User: The target is a tetratricopeptide repeat protein from Microcystis: MSVWGKSSYSRYVRGKFSYNFRGEIYKRQKRYPEALQDYQKLLELDEKNLIAITNIGLIHYEQGDLNLASSQFQKSLEINPQSAENQLALAVTLYRQGNTGKAIKLAKSALKIDPEFSQVETLQKNLWGDKIIADARKLLSQL

The starting design is a 63-residue minibinder: MSREERIELYKEYLKEAYEDTGRDEKELKFAYEYQISNIEDEEMREIIKEAVKKLLEEIKKQQ

Backbone model:
């Protein structure tokens, strides 16, 4: 007999909501180890949670771990290839890594999908950190 | 689960996060606004809005 009644569903939903919500606060506070733990718990509950994968990538970028950031943004694009946010995030990562030609092509593709991502305000609303925003401004100025 | 029970459940989720992250109302409101903007389900949006409202009222009473 299954014990997955309402209380089991409630705990599962609580876990997903609480980790996402708290992780976002930790990320904004730049408490990256705590934020990463919460986003990783989200992925244990829902391996295709795009918000978690993207935010893990953004955190890795702010920490200077560009290969790890790239891996997360690519994983997000495997789930949703039409994500302007993750295309631009990957483009900025490529730009920082010295792959300017590829970065420009991907950034242009992102802006075709959603031109609002050319605006710093849009990046801030999506909780992008200071380093990736600064690098995004540099890349976007070369389009 | 009733609407009222869901509201209380989400209020408890929000309260736990608020307590764990240092009881900063500014950060609570910012994270709430971000989450609401990403929710398309109108019923879920209303439940979360009500839960935040109740939590903020509790916080005010404790000041």
């Amino acid at each position: 007999m299954s014990v997955w009644g309402k209380s089991s569903y409630s705990r599962y939903v609580r876990g997903k909501f609480s980790y996402n919500f708290r992780g976002e606060i930790y990320k904004r506070q730049k408490r990256y180890p705590e934020a990463l733990q919460d986003y990783q718990k989200l992925l244990e509950l829902d391996e295709k949670n795009l918000i978690a994968i993207t935010n893990i990538g953004l955190i890795h970028y702010e920490q200077g771990d560009l290969n790890l950031a790239s891996s997360q943004f690519q994983k997000s694009l495997e789930i949703n290839p039409q994500s302007a946010e993750n295309q631009l995030a990957l483009a900025v990562t490529l730009y920082r890594q010295g792959n300017t030609g590829k970065a420009i092509k991907l950034a242009k593709s992102a802006l075709k999908i959603d031109p609002e991502f050319s605006q710093v305000e849009t990046l801030q609303k999506n909780l992008w950190g200071d380093k990736i925003i600064a690098d995004a401004r540099k890349l976007l100025s070369q389009l | 689960m009733s609407r009222e029970e869901r509201i209380e459940l989400y209020k408890e989720y929000l309260k736990e996060a608020y307590e764990d992250t240092g009881r900063d109302e500014k950060e609570l409101k910012f994270a709430y606004e971000y989450q609401i903007s990403n929710i398309e389900d109108e019923e879920m949006r209303e439940i979360i809005k009500e839960a935040v409202k109740k939590l903020l009222e509790e916080i005010k009473k404790q000041q």

Where do they meet?

Reply: The structures and binding effects discussed here are all computed, and none is an experimental finding. The site is mostly helical, with the target's hydrophobic V13, F17, F21 and I25 bordered by its R14, R22, R28 and Q29. Binder helices 1 and 2 cover this surface, and helix 3 reaches target F17. Each step modifies the template, meaning the best design so far.

User: Binder L28, in helix 2, rests against target F21. Is the replacement L28M predicted to impair binding?

Reply: No, it improves predicted binding, and M28 enters the template. Methionine keeps target F21 and also reaches I25, perhaps because its flexible chain fits between them. Nearby, binder D24 gains a hydrogen bond to target Q29, though some packing is lost elsewhere.

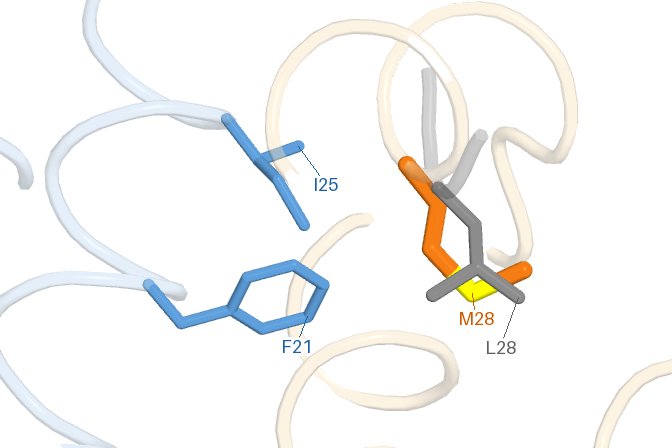
L28M is shown with target F21 and I25, with the old side chain gray, the new one orange and target residues blue. Only one of the repeated predictions is pictured each time, with dashes for its possible hydrogen bonds; the text goes by what most predictions agree on, which may be fewer bonds.

User: Binder Q35, in helix 2, touches target N20 and F21 and hydrogen-bonds to N20. Any predicted binding penalty from Q35G?

Reply: Yes, a penalty is predicted, so Q35 stays. Glycine only grazes target F17 and N20. Removing the side chain probably costs packing, and glycine also tends to destabilize helices.

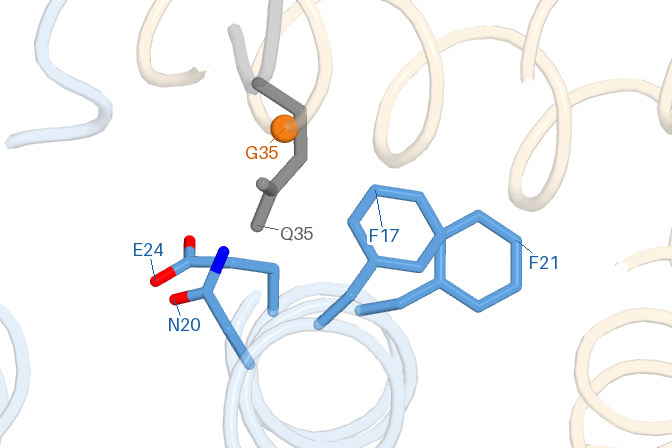
Q35G is shown with target F17, N20, F21 and E24.

User: Binder Y13, in helix 1, lies against target V13 and R14 and hydrogen-bonds to the backbone of S10. Does Y13W improve modelled binding?

Reply: Yes, and W13 is carried forward. Tryptophan keeps target V13 and R14 and adds F17. The bond to target S10 goes, as does the one from binder Q35 to target N20, so the broader ring's hydrophobic coverage seems to outweigh those losses.

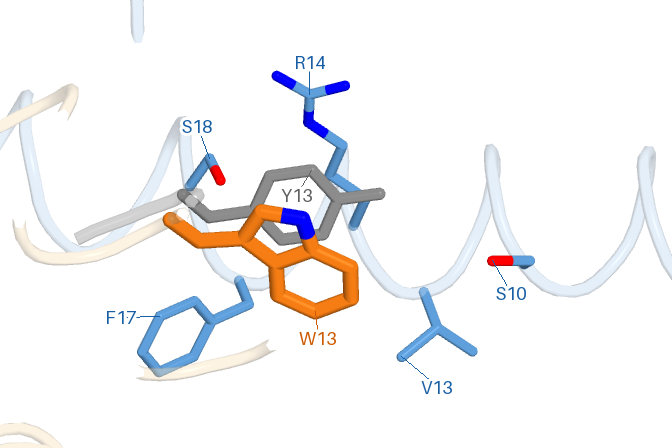
Y13W is shown with target S10, V13, R14, F17 and S18.

User: Binder E12, in helix 1, has no lasting contact with the target. Is the E12K variant expected to bind worse?

Reply: Yes, it is predicted to bind worse, and E12 stays. Lysine makes no lasting contact either, so the contacts don't explain this result.

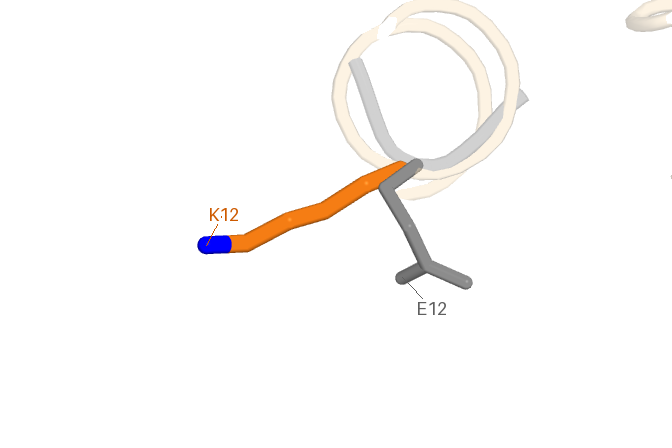
E12K is shown with no target residue close enough to draw.

User: Binder I48, in helix 3, presses on target F17. Does I48A strengthen predicted binding?

Reply: No, predicted binding gets far weaker, and the template keeps I48. Alanine falls short of the target, and binder W13 and L14 also lose touch with target F17. Isoleucine may hold together a hydrophobic cluster around that ring.

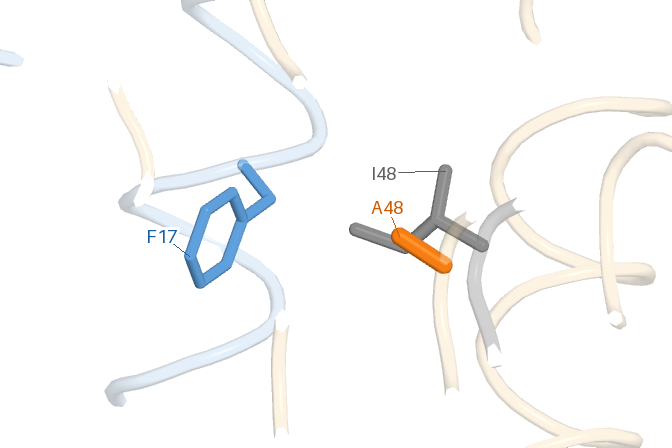
I48A is shown with target F17.

User: Binder F30, in helix 2, leans on target R28. Would the F30V variant be preferred over the template for engaging the target?

Reply: Yes, it is predicted to bind better and becomes the template. Valine retains target R28 and adds L127, in a loop. A compact side chain may settle between them more easily than a ring.

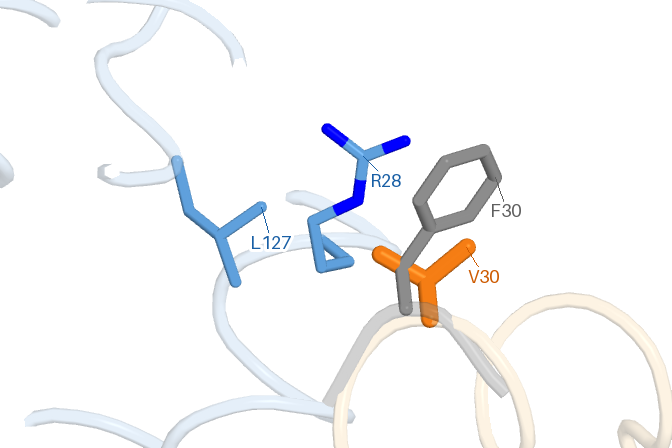
F30V is shown with target R28 and L127.

User: Binder L9, in helix 1, makes no persistent target contact. Does L9N impair computed binding?

Reply: No, computed binding improves, so N9 is kept. Asparagine also stays off the target, while binder Y32 regains contact with target F21. A polar residue may suit this position better, but the contacts offer no direct explanation.

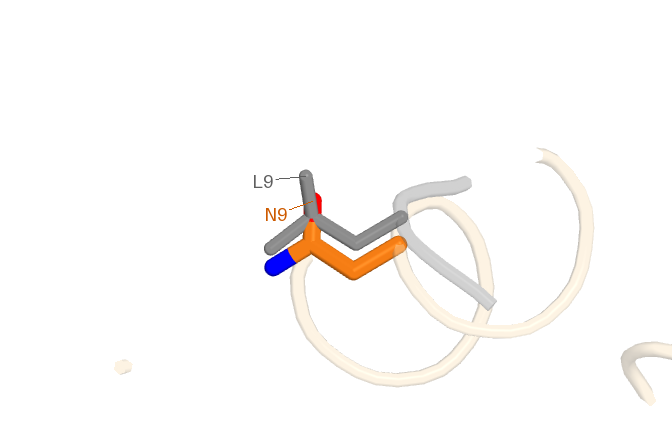
L9N is shown with no target residue near enough to include.

User: Binder Y10, in helix 1, touches target F17. Any binding penalty expected from Y10F?

Reply: Yes, a large predicted penalty, so Y10 stays. Phenylalanine still touches target F17, leaving the drop unexplained by contacts. This replacement removes only the hydroxyl, which suggests that group matters, although it shows no steady hydrogen bond to the target.

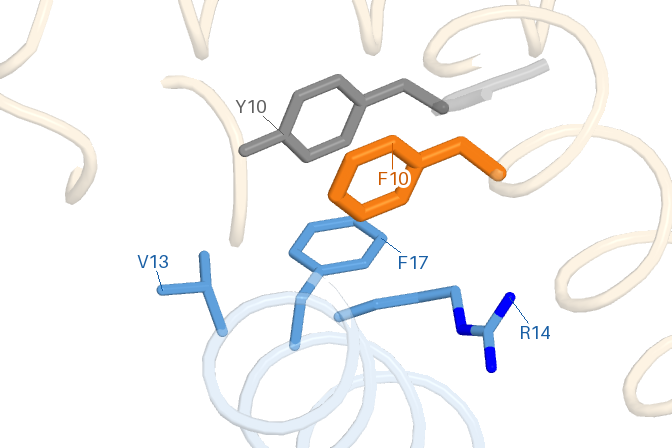
Y10F is shown with target V13, R14 and F17.

User: Binder D24, in a loop, hydrogen-bonds to target Q29, and binder E27, in helix 2, forms a salt bridge with target R28. Do D24N and E27W together improve predicted binding?

Reply: No, they make predicted binding far worse, and neither is kept. N24 loses the hydrogen bond, and W27 lies against target R28 without a salt bridge. Some packing on target I25, N126 and L127 also goes. Removing negative charge near an arginine is a plausible cause, but this step cannot separate the two replacements.

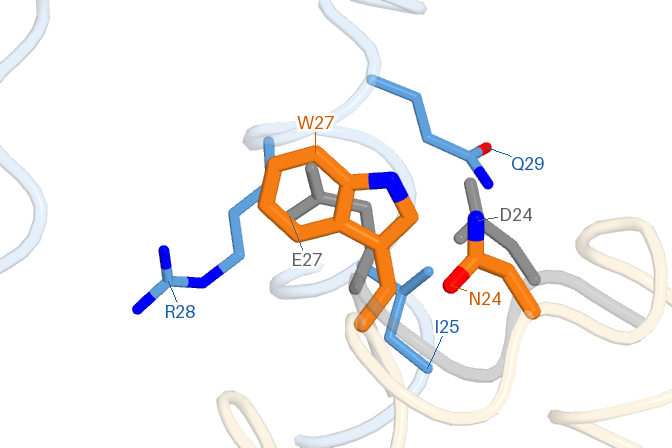
D24N and E27W are shown with target I25, R28 and Q29.

User: Binder E12 still sits clear of the target in the template, which now carries V30 and N9. Is E12K going to bind worse here?

Reply: No, the two are predicted to bind about equally, and E12 remains. Lysine again finds no steady partner. Together with the earlier step, this suggests that the charge reversal offers nothing and that its cost may depend on the surrounding sequence.

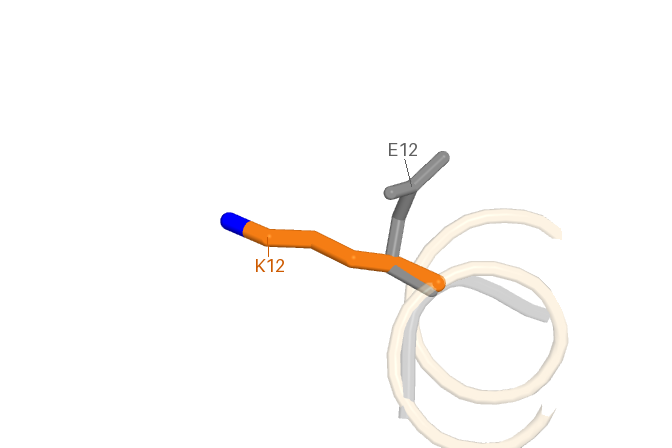
E12K is shown without target residues, as none is close enough.

User: Binder Q35 now touches just target F21. Does Q35L strengthen modelled binding?

Reply: No, modelled binding stays about the same, and the template is unchanged. Leucine also touches target F21, so the glutamine amide appears dispensable here.

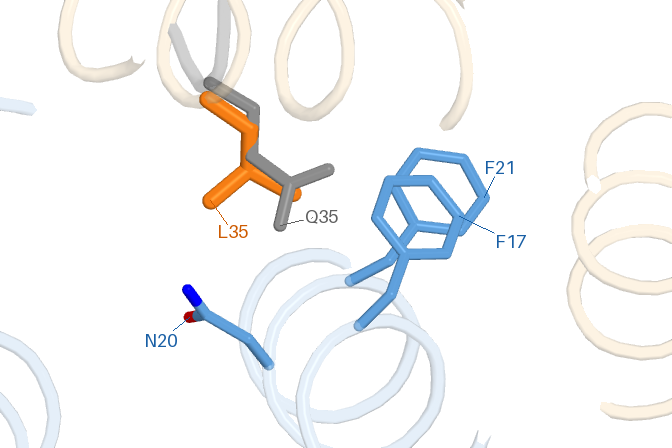
Q35L is shown with target F17, N20 and F21.

User: In helix 1, binder L14 contacts target F17 and F21, and binder D20 makes a salt bridge with target R22. Would a variant with L14I and D20Q be preferred over the template?

Reply: Yes, it is predicted to bind better, and both replacements are adopted. I14 keeps both aromatic partners, while Q20 stays against target R22 and trades the salt bridge for a hydrogen bond. Binder M28 loses target I25, and binder Y32 loses target F21. The gain could reflect a better fit at either position, and neither can be credited alone.

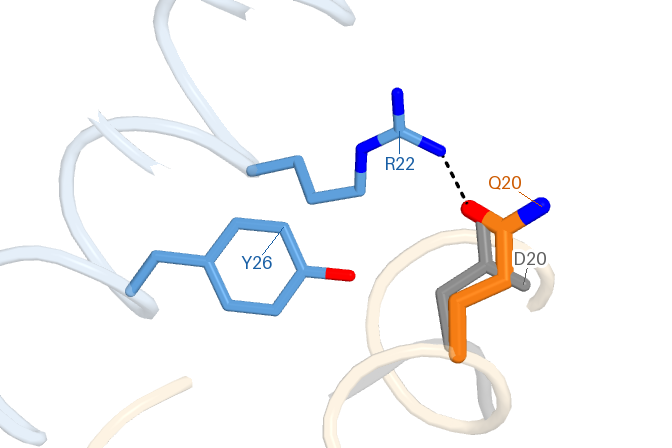
D20Q is shown with target R22 and Y26.

User: Binder Y10 still rests on target F17. Does Y10M impair predicted binding?

Reply: Yes, predicted binding is severely impaired, and Y10 stays. Methionine keeps the contact, though binder D24 loses its bond to target Q29. Since phenylalanine also fares badly, merely touching target F17 seems insufficient, and tyrosine's hydroxyl-bearing ring may have a role the contacts don't reveal.

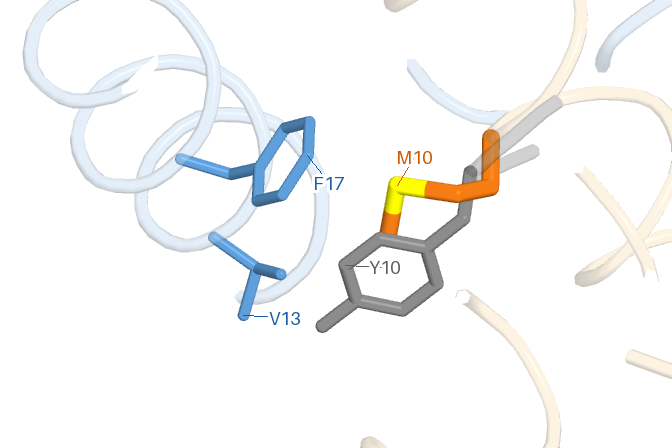
Y10M is shown with target V13 and F17.

User: In this template, binder Q35 meets target N20 and F21. Any computed binding penalty from Q35M?

Reply: None is predicted, and no bonus either, so Q35 remains. Methionine keeps both neighbors and adds target F17, while contact with target I25 shifts from binder A31 to M28. With glycine worse and leucine neutral, the position seems to need some bulk but no particular polarity.

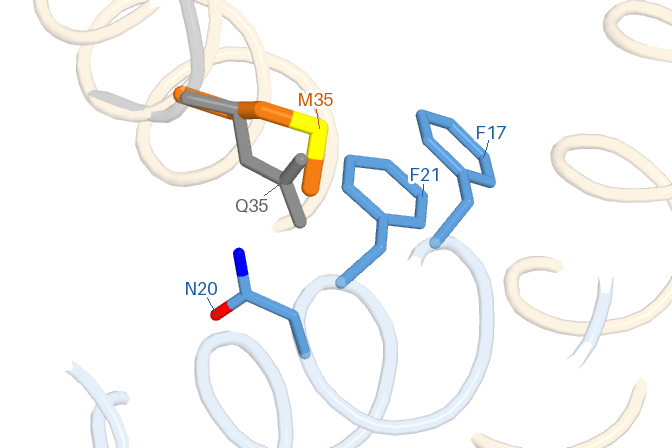
Q35M is shown with target F17, N20 and F21.

User: Binder V30 sits against target R28 and L127. Does V30I improve predicted binding?

Reply: No, it is roughly neutral in the prediction, and V30 stays. Isoleucine touches the same residues, while binder D24 loses its bond to target Q29. The extra carbon appears to fit without adding anything useful.

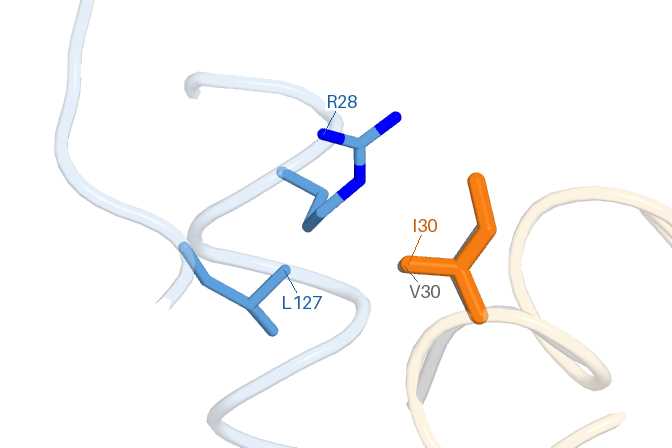
V30I is shown with target R28 and L127.

User: Binder I48 still contacts target F17. With I14 and Q20 now in the template, is the I48A variant expected to bind worse?

Reply: Yes, it is predicted to bind worse, so I48 is retained. Alanine again loses target F17, and helix 2 gives up some packing on target E24 and I25. A penalty in both templates suggests that this position needs the reach of a larger hydrophobic side chain.

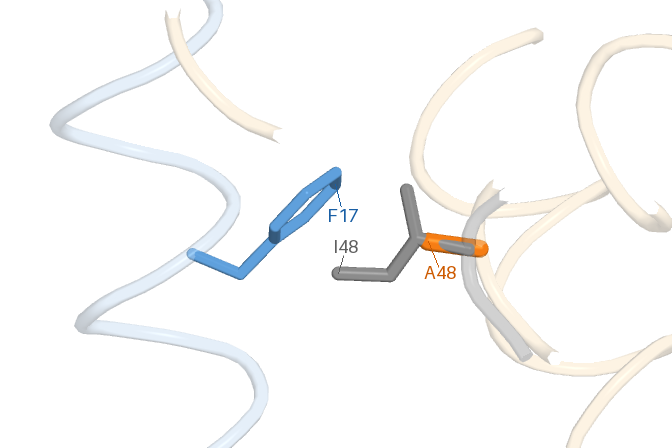
I48A is shown beside target F17.

User: Which design comes out best overall?

Reply: It carries L9N, Y13W, L14I, D20Q, L28M and F30V. It is predicted to bind far better than the start, and its interface is modelled with confidence. Its sequence is: MSREERIENYKEWIKEAYEQTGRDEKEMKVAYEYQISNIEDEEMREIIKEAVKKLLEEIKKQQ

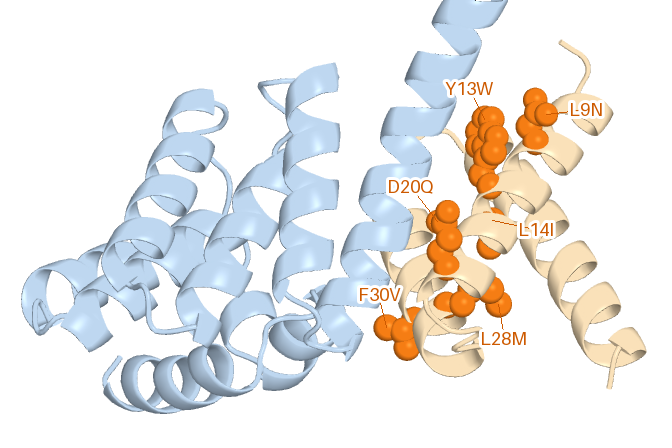
The whole final complex is shown with the target pale blue, the binder pale orange and the side chains that differ from the start as orange spheres.

User: What does this target want from a binder?

Reply: The predictions favor close hydrophobic packing around target F17 and F21. Binder Y10, W13, I14 and I48 surround F17, while binder I14, A17, M28, A31 and Q35 cover F21. Among the residues tried, the binder does best with tyrosine at 10, tryptophan at 13, methionine at 28 and isoleucine at 48. Valine or isoleucine suits position 30, and glutamine, leucine or methionine serves at 35.

At the polar rim, the favored design pairs binder E16 with target R14, Q20 with target R22, D24 with target Q29 and E27 with target R28. E16 is never varied, and Q20 is supported only together with I14. Off the interface, asparagine is favored over leucine at binder position 9.

The predictions argue against phenylalanine or methionine at binder position 10, alanine at 48, glycine at 35 and the combination of D24N with E27W. Lysine at 12 is neutral at best.